Biochemist: A methionine near the target's C terminus stands out at this site, a greasy side chain on helices that also carry acidic ones. The target is a response regulator transcription factor from Coriobacteriia, possibly just one domain, and the binder is a nanobody, numbered sequentially along its chain.

Target: MPHRGAYYGLTEREIDVMHLFATGRTAARVREELVISAGTVNTHALHIYQKMDVHSRQELIEKVAAADLDAMVR

Starting nanobody: QVQLVESGGGLVQAGGSLRLSCAASGRTDNILTVGWFRQAPGKEREFVAVVDWLTGITDYAHSVKGRFTISRDNAKNTVYLQMNSLKPEDTAVYYCAVRVYLLGARVYLYWGQGTQVTVSS

Backbone model:
């Protein structure tokens, strides 16, 4: 099954960051799990927001939930 | 790895109700969605209901809307399917399935073993 992140042109690491947020992780938790800097998480988040046309983490979470529901249905 | 155990199936008369449960164990911190599917003899497996684990947002197959309700209890890692106004055409093996995210842009779908629901006229 193709990843929804590939549909938006996200990189593999951006897809990882997107889904970590979508499972409820904070930015601090994302930094720990991916072993990257705060600046790097912020850069990934900015690119994700731009590519997915969302303006907040809550908007991202809702958009990912809708896509995940659709993927389950097919 | 995630293990799923369904329960709550059985024989019920048309118009009756059943509540199915799906308990998840193992690595449950990366769950994206949990859903119910069913397969009647001689037919392909079909979607029934889905819930998003973080937000609780749901969706349903048209054939069950208004009669079935999916819900979850995140503390118990359990998803339920409340099935009301059952019809003979609801007779099937019901499976729960979970979509789980793994780093490296990977999504996996895990299935339970199924529970039989039989609705007699």
């Amino acid at each position: 099954m193709p990843h929804r992140g590939a549909y938006y042109g996200l990189t593999e690491r951006e897809i990882d960051v997107m889904h970590l947020f979508a499972t409820g992780r904070t930015a601090a938790r994302v930094r720990e799990e991916l072993v990257i800097s705060a600046g790097t998480v912020n850069t990934h988040a900015l690119h994700i927001y731009q590519k997915m046309d969302v303006h907040s983490r809550q908007e991202l979470i809702e958009k990912v939930a809708a896509a995940d529901l659709d993927a389950m249905v097919r | 790895q995630v293990q799923l155990v369904e329960s709550g199936g059985g024989l019920v008369q048309a118009g009756g109700s059943l509540r199915l449960s799906c308990a998840a164990s193992g690595r449950t911190d990366n769950i994206l969605t949990v859903g119910w599917f069913r397969q009647a003899p001689g037919k392909e497996r079909e979607f029934v209901a889905v819930v998003d684990w973080l937000t609780g947002i749901t969706d349903y197959a048209h054939s069950v809307k208004g009669r079935f309700t999916i819900s979850r209890d995140n503390a118990k890692n359990t998803v339920y399917l409340q099935m009301n106004s059952l019809k003979p055409e609801d007779t099937a093996v019901y499976y729960c399935a979970v979509r789980v995210y793994l780093l490296g842009a990977r999504v996996y779908l895990y299935w339970g073993q199924g529970t039989q629901v039989t609705v007699s006229s």

Structural biologist: That methionine is the target's Met72. Every structure and binding outcome here is computed, with nothing measured at the bench. Each mutant is made from the best design so far and compared with it.

Biochemist: Would you expect L54A, in CDR2, to help the nanobody engage the target?

Structural biologist: No, it should hinder engagement severely. The binder's Leu54 rests against the target's Ala22, Thr23, Gly24 and Ile61, and with alanine no reliable complex emerges. A methyl group is probably too small to cover that patch.

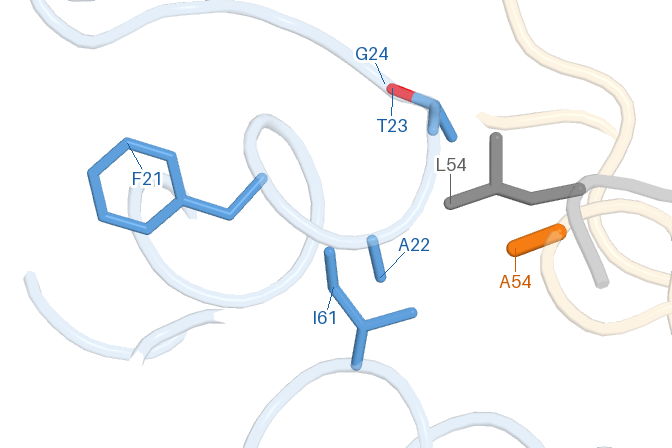
L54A laid onto the earlier pose near target Ala22, Thr23, Gly24 and Ile61, with the old side chain gray, the new one orange and target residues blue. Only one of the repeated predictions is pictured each time, with dashes for its possible hydrogen bonds; a bond that most other predictions lack is treated as absent in the text.

Biochemist: Does N30S/D52H enhance binding?

Structural biologist: No, predicted binding is essentially unaltered. In CDR1, Ser30 only grazes the target's Arg25, to which Asn30 hydrogen bonds. In CDR2, His52 keeps the aspartate's contacts with target Ala65 and Leu69 while removing a negative charge near target Asp68. The effects may be small, or may cancel.

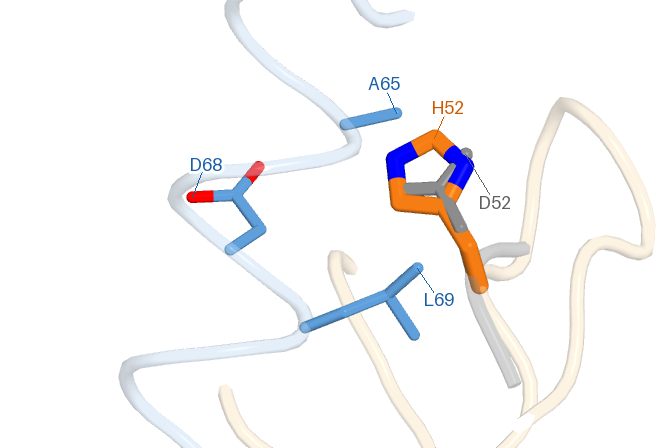
D52H beside target Ala65, Asp68 and Leu69.

Biochemist: Could you say whether N30E/G104N is favourable?

Structural biologist: It is predicted to be strongly unfavourable. Glu30 forms a salt bridge with target Arg25 and a hydrogen bond with target His19, but the binder's Asp29 loses its own bonds to that arginine. In CDR3, Asn104 keeps the glycine's backbone hydrogen bond to target Asp16. These contacts don't explain so large a drop, and neither mutation can be singled out.

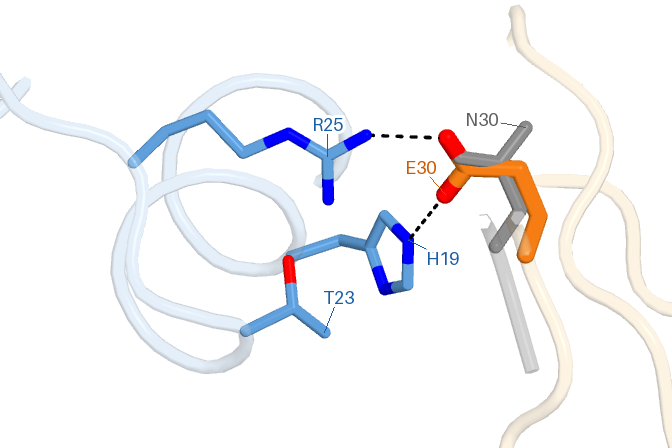
N30E near target His19, Thr23 and Arg25.

Biochemist: Should D52T help engagement?

Structural biologist: No, engagement seems unaffected in the prediction. Threonine sits against the target's Ala65 and Leu69 as aspartate does. Removing the charge near target Asp68 brings no evident gain, so that repulsion probably costs little.

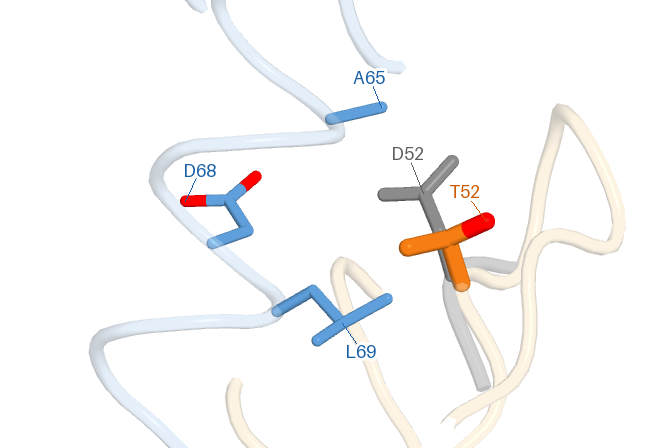
D52T beside target Ala65, Asp68 and Leu69.

Biochemist: Does D29N/Y101T strengthen binding?

Structural biologist: No, predicted binding falls sharply, with no dependable pose. The binder's Asp29 has a salt bridge with target Arg25, which neutral asparagine cannot make. Tyr101, in CDR3, lies against target Ile15, Asp16 and His19 and hydrogen bonds to the first two, a span threonine is unlikely to cover. Either loss could matter.

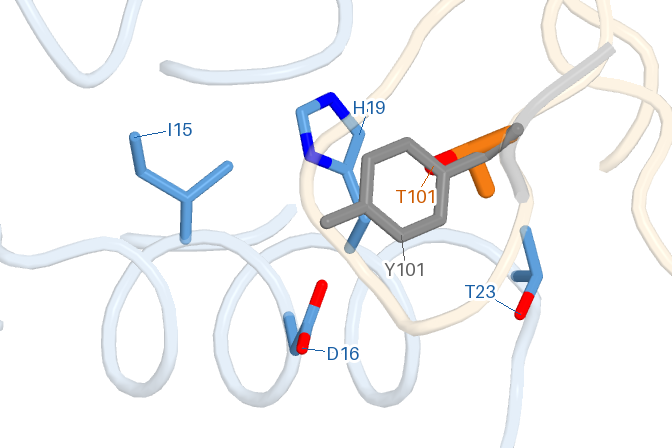
Y101T laid onto the earlier pose near target Ile15, Asp16, His19 and Thr23.

Biochemist: Is L54F/I57M a favourable change?

Structural biologist: Yes, it is predicted to be favourable, and it becomes the best design so far. Phe54 covers the same target patch as leucine. Where Ile57 touches only target Leu69, Met57 also reaches Ala65 and Ala66, and the binder's Thr55 settles against Ala65 too. Broader nonpolar contact by CDR2 plausibly outweighs the loss of Asp29's bonds to target Arg25 and Leu109's packing against target Met72. The credit belongs to the pair.

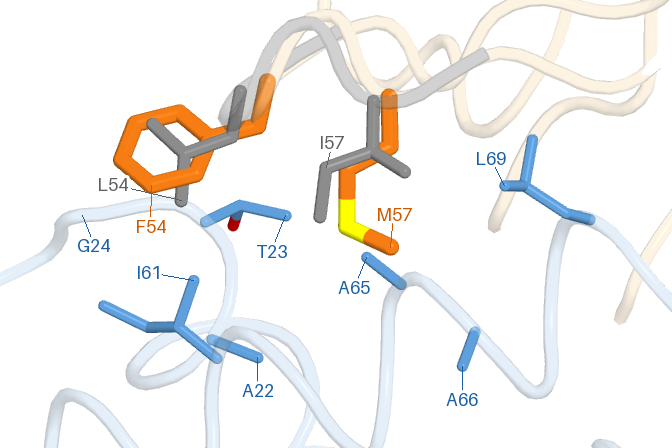
L54F/I57M against target Ala22, Thr23, Gly24, Ile61, Ala65, Ala66 and Leu69.

Biochemist: Would you expect R99I, in CDR3, to help?

Structural biologist: No, it should hinder engagement badly, and the nanobody is no longer placed with any certainty. Arg99 pairs with the target's Asp68 and lies against its Met72. Isoleucine is nonpolar but lacks both the reach and the positive charge, which probably suit this acidic surface.

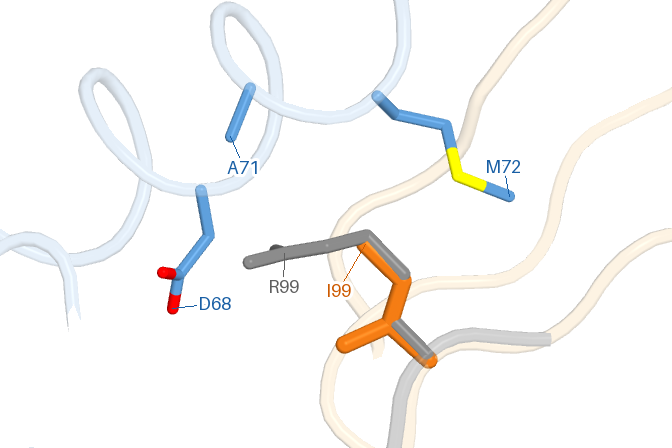
R99I laid onto the earlier pose near target Asp68, Ala71 and Met72.

Biochemist: Does D59Y/Y101G enhance binding?

Structural biologist: No, it greatly reduces predicted binding. In CDR2, Tyr59 makes real contact with target Val73, which the aspartate only brushes. But Gly101 gives up the tyrosine's hydrogen bonds to target Asp16 and its packing against His3, Ile15 and His19. The missing ring is the likelier cause, though the mutations come together.

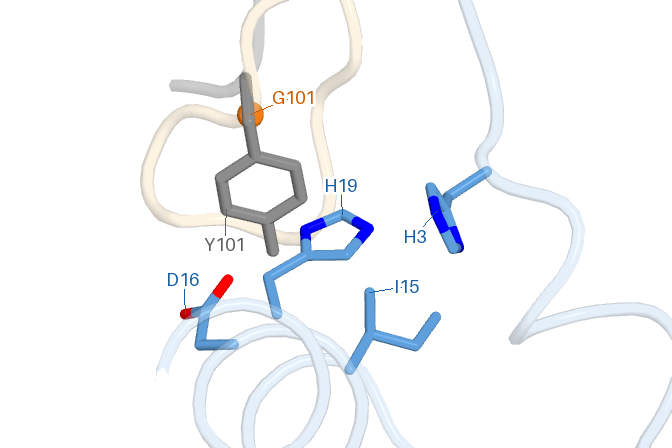
Y101G near target His3, Ile15, Asp16 and His19.

Biochemist: Could you say whether A105Y, in CDR3, is favourable?

Structural biologist: It is unfavourable in the prediction. Tyr105 retains the alanine's contacts with target Glu12 and Ile15 and its backbone bond to Asp16. It now leans on target His3, but the main-chain hydrogen bond to that residue disappears, as does the contact His3 has with the binder's Val107. A small side chain may let the two backbones approach.

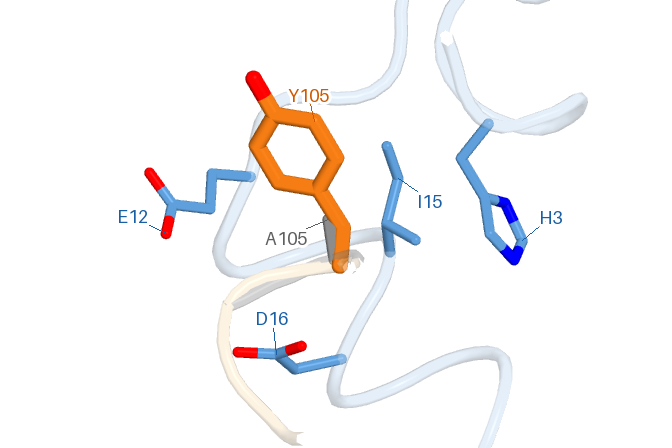
A105Y among target His3, Glu12, Ile15 and Asp16.

Biochemist: Should D52I/L109M help the nanobody engage?

Structural biologist: No, it should hinder engagement. Ile52 adds contact with target Asp68, and Met109, in CDR3, meets target Met72, which the leucine scarcely reaches. Meanwhile the binder's Thr33 leaves target Leu69, and its Thr55 leaves Ala65. A greasy group against a carboxylate may be costly, but either mutation could be responsible.

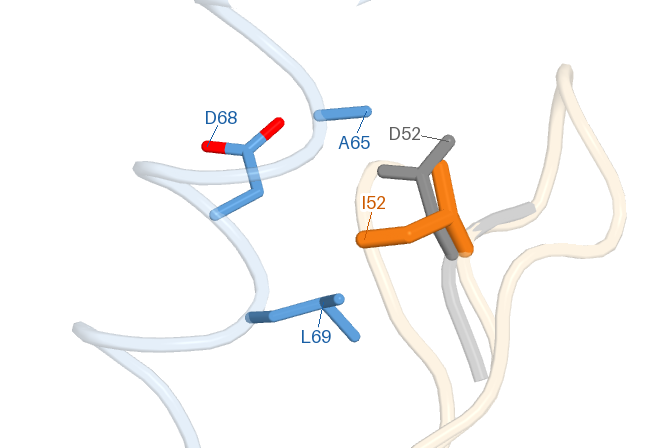
D52I beside target Ala65, Asp68 and Leu69.

Biochemist: Does D52A improve binding?

Structural biologist: No, computed binding is about the same. Ala52 keeps contact with target Leu69, loses Ala65 and removes the charge near Asp68, which the binder's Leu32 now touches. As with threonine, the aspartate seems dispensable.

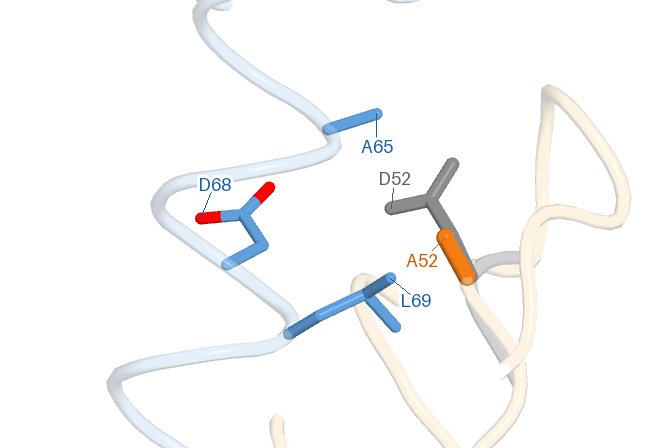
D52A beside target Ala65, Asp68 and Leu69.

Biochemist: Is T33S/G104T favourable?

Structural biologist: No, it is modelled as unfavourable. In CDR1, Thr33 sits against target Asp68 and Leu69, whereas serine, a methyl group smaller, only skims Asp68 and Met72. Thr104 touches target Glu12 but loses the glycine's backbone bond to Asp16. Both mutants that replace Gly104 fare worse, so the loop may need its flexibility, although each carries a second mutation.

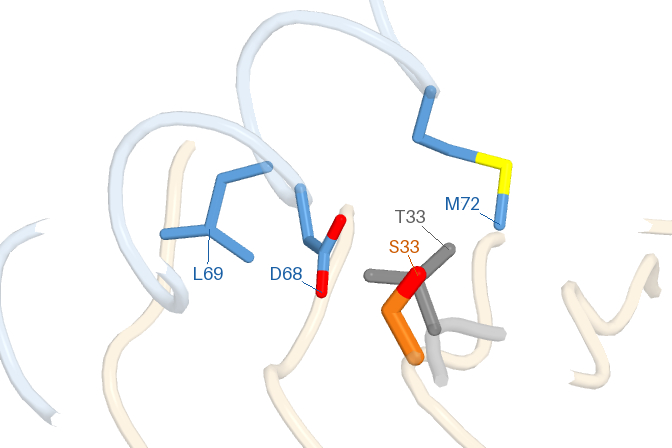
T33S near target Asp68, Leu69 and Met72.

Biochemist: Would you expect L109I to help?

Structural biologist: No, predicted engagement seems unaffected. The binder's Leu109 is only at the fringe of target Met72 in this design, and isoleucine makes no consistent contact, so there is apparently little to lose.

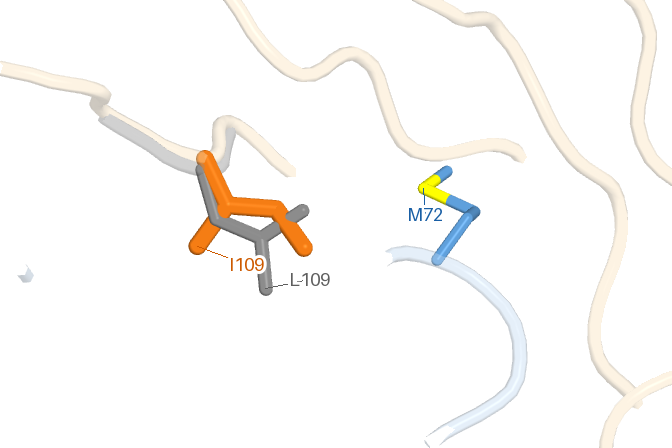
L109I near target Met72.

Biochemist: Does F54M/V98P enhance binding?

Structural biologist: No, predicted binding drops steeply, and no convincing pose remains. Methionine replaces the binder's ring against target Ala22, Thr23, Gly24 and Ile61 with a flexible chain. Val98 hardly meets target Met72, but proline could distort the base of CDR3. Their effects can't be separated.

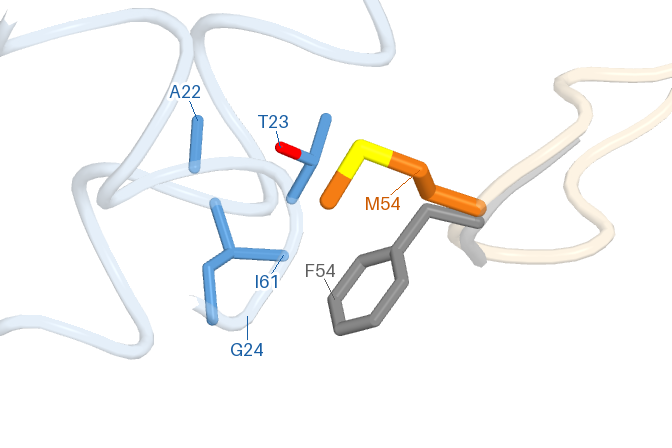
F54M laid onto the earlier pose near target Ala22, Thr23, Gly24 and Ile61.

Biochemist: Could you say whether Y101F is favourable?

Structural biologist: Yes, it is favourable by prediction, and becomes the best design so far, on top of L54F/I57M. Without its hydroxyl, the ring gives up the hydrogen bonds to target Asp16 and shifts from His3 and Ile15 toward Leu20 and Thr23, staying against His19. The binder's Asp29 regains target Arg25 and Leu109 regains Met72, though a few contacts lapse, including Phe54's with target Ala22. I infer that the ring matters more than its hydrogen bonds, which also fits the threonine and glycine mutants.

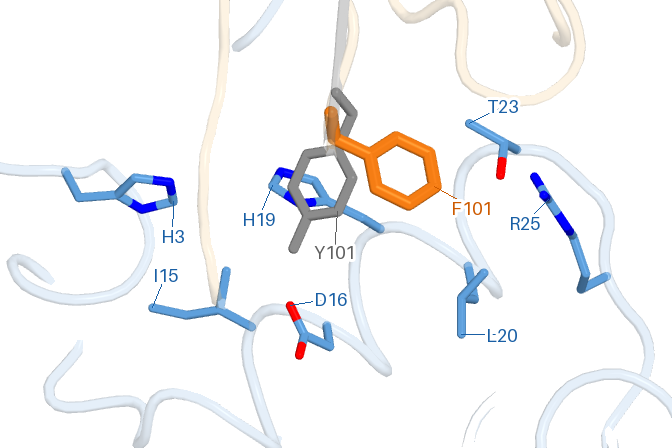
Y101F among target His3, Ile15, Asp16, His19, Leu20, Thr23 and Arg25.

Biochemist: Should F54K help engagement?

Structural biologist: No, it should hinder it severely, leaving no trustworthy pose. The binder's Phe54 covers target Thr23, Gly24 and Ile61. Lysine would put a positive charge on this uncharged patch, close to target Arg25, so length alone seems insufficient.

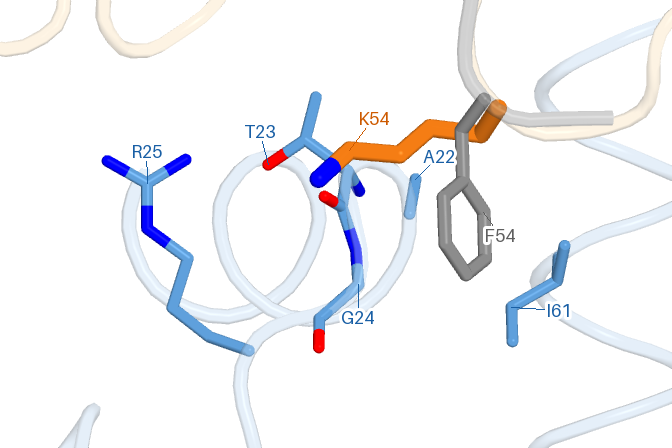
F54K laid onto the earlier pose near target Ala22, Thr23, Gly24, Arg25 and Ile61.

Biochemist: Does I31V/D52F enhance binding?

Structural biologist: No, it reduces predicted binding. Val31, in CDR1, brushes target Thr23 just as isoleucine does. Phe52 spreads beyond target Ala65 to Val64, Asp68 and Leu69, but the binder's Thr55 loses Ala65 and Met57 loses Ala66. As in the Ile52 mutant, a bulky hydrophobic group meets the carboxylate and may displace its neighbours, though neither substitution appears alone.

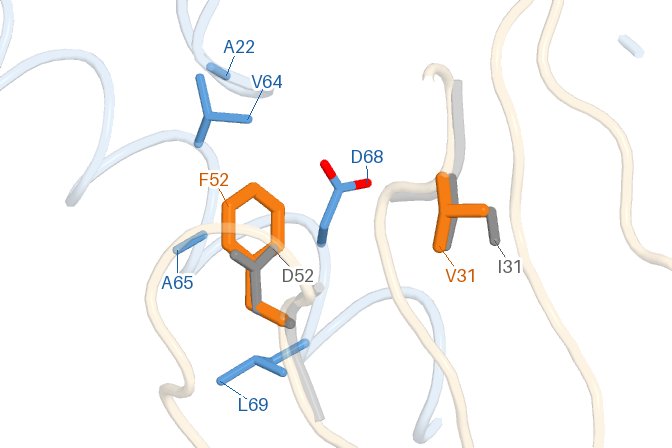
I31V/D52F near target Ala22, Val64, Ala65, Asp68 and Leu69.

Biochemist: Is L109Y a favourable change?

Structural biologist: No, it is predicted to be very unfavourable, and no credible complex forms. The binder's Leu109 now lies against target Met72, as do Phe37, Val50 and Arg99. Since isoleucine is tolerated in the earlier design, the trouble is probably fitting a large ring there.

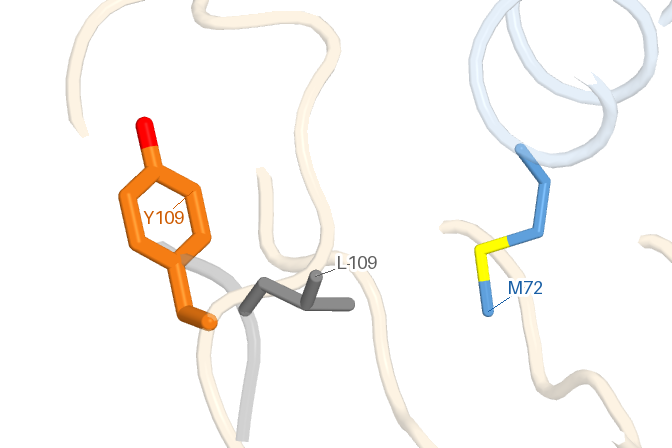
L109Y laid onto the earlier pose near target Met72.

Biochemist: Which design is best overall?

Structural biologist: The one carrying L54F/I57M/Y101F. It is predicted to bind better than the starting nanobody, with a confidently modelled interface.

Final nanobody: QVQLVESGGGLVQAGGSLRLSCAASGRTDNILTVGWFRQAPGKEREFVAVVDWFTGMTDYAHSVKGRFTISRDNAKNTVYLQMNSLKPEDTAVYYCAVRVFLLGARVYLYWGQGTQVTVSS

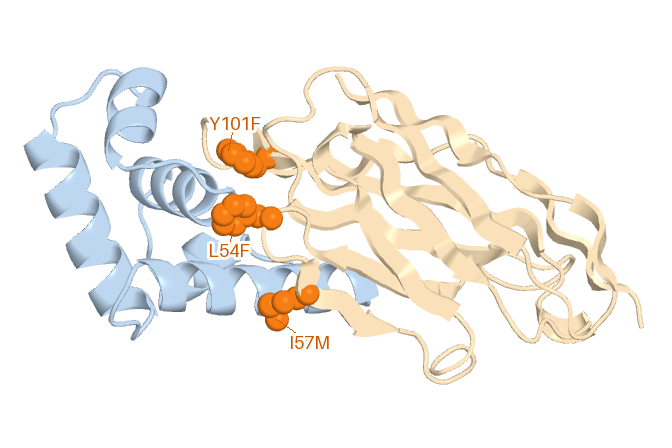
The whole final complex, with the target pale blue, the binder pale orange and side chains that differ from the start as orange spheres.

Biochemist: What does this target want from a binder?

Structural biologist: The predictions favour well-placed nonpolar side chains. On the binder, that means phenylalanine at 101 against target His19, Leu20 and Thr23, and a large hydrophobic residue at 54 against Thr23, Gly24 and Ile61, best as phenylalanine paired with Met57 over target Ala66 and Leu69. They favour keeping Arg99 against target Met72, although its salt bridge is absent from the final model, and leucine or a similar residue at 109.

Small binder residues at 104 and 105 appear to suit the backbone bonds to target His3 and Asp16. Asp29 and Asn30 hold target Arg25, while framework Phe37 and Phe47 cover target Met72 and Val73, but none of those four is varied alone. Position 52 tolerates alanine or threonine without predicted gain.

The predictions argue against alanine or lysine at 54, isoleucine at 99 and tyrosine at 105 or 109. Less certainly, since the evidence comes from double mutants, they discourage losing the ring at 101, replacing Gly104 or putting bulky hydrophobic groups at 52.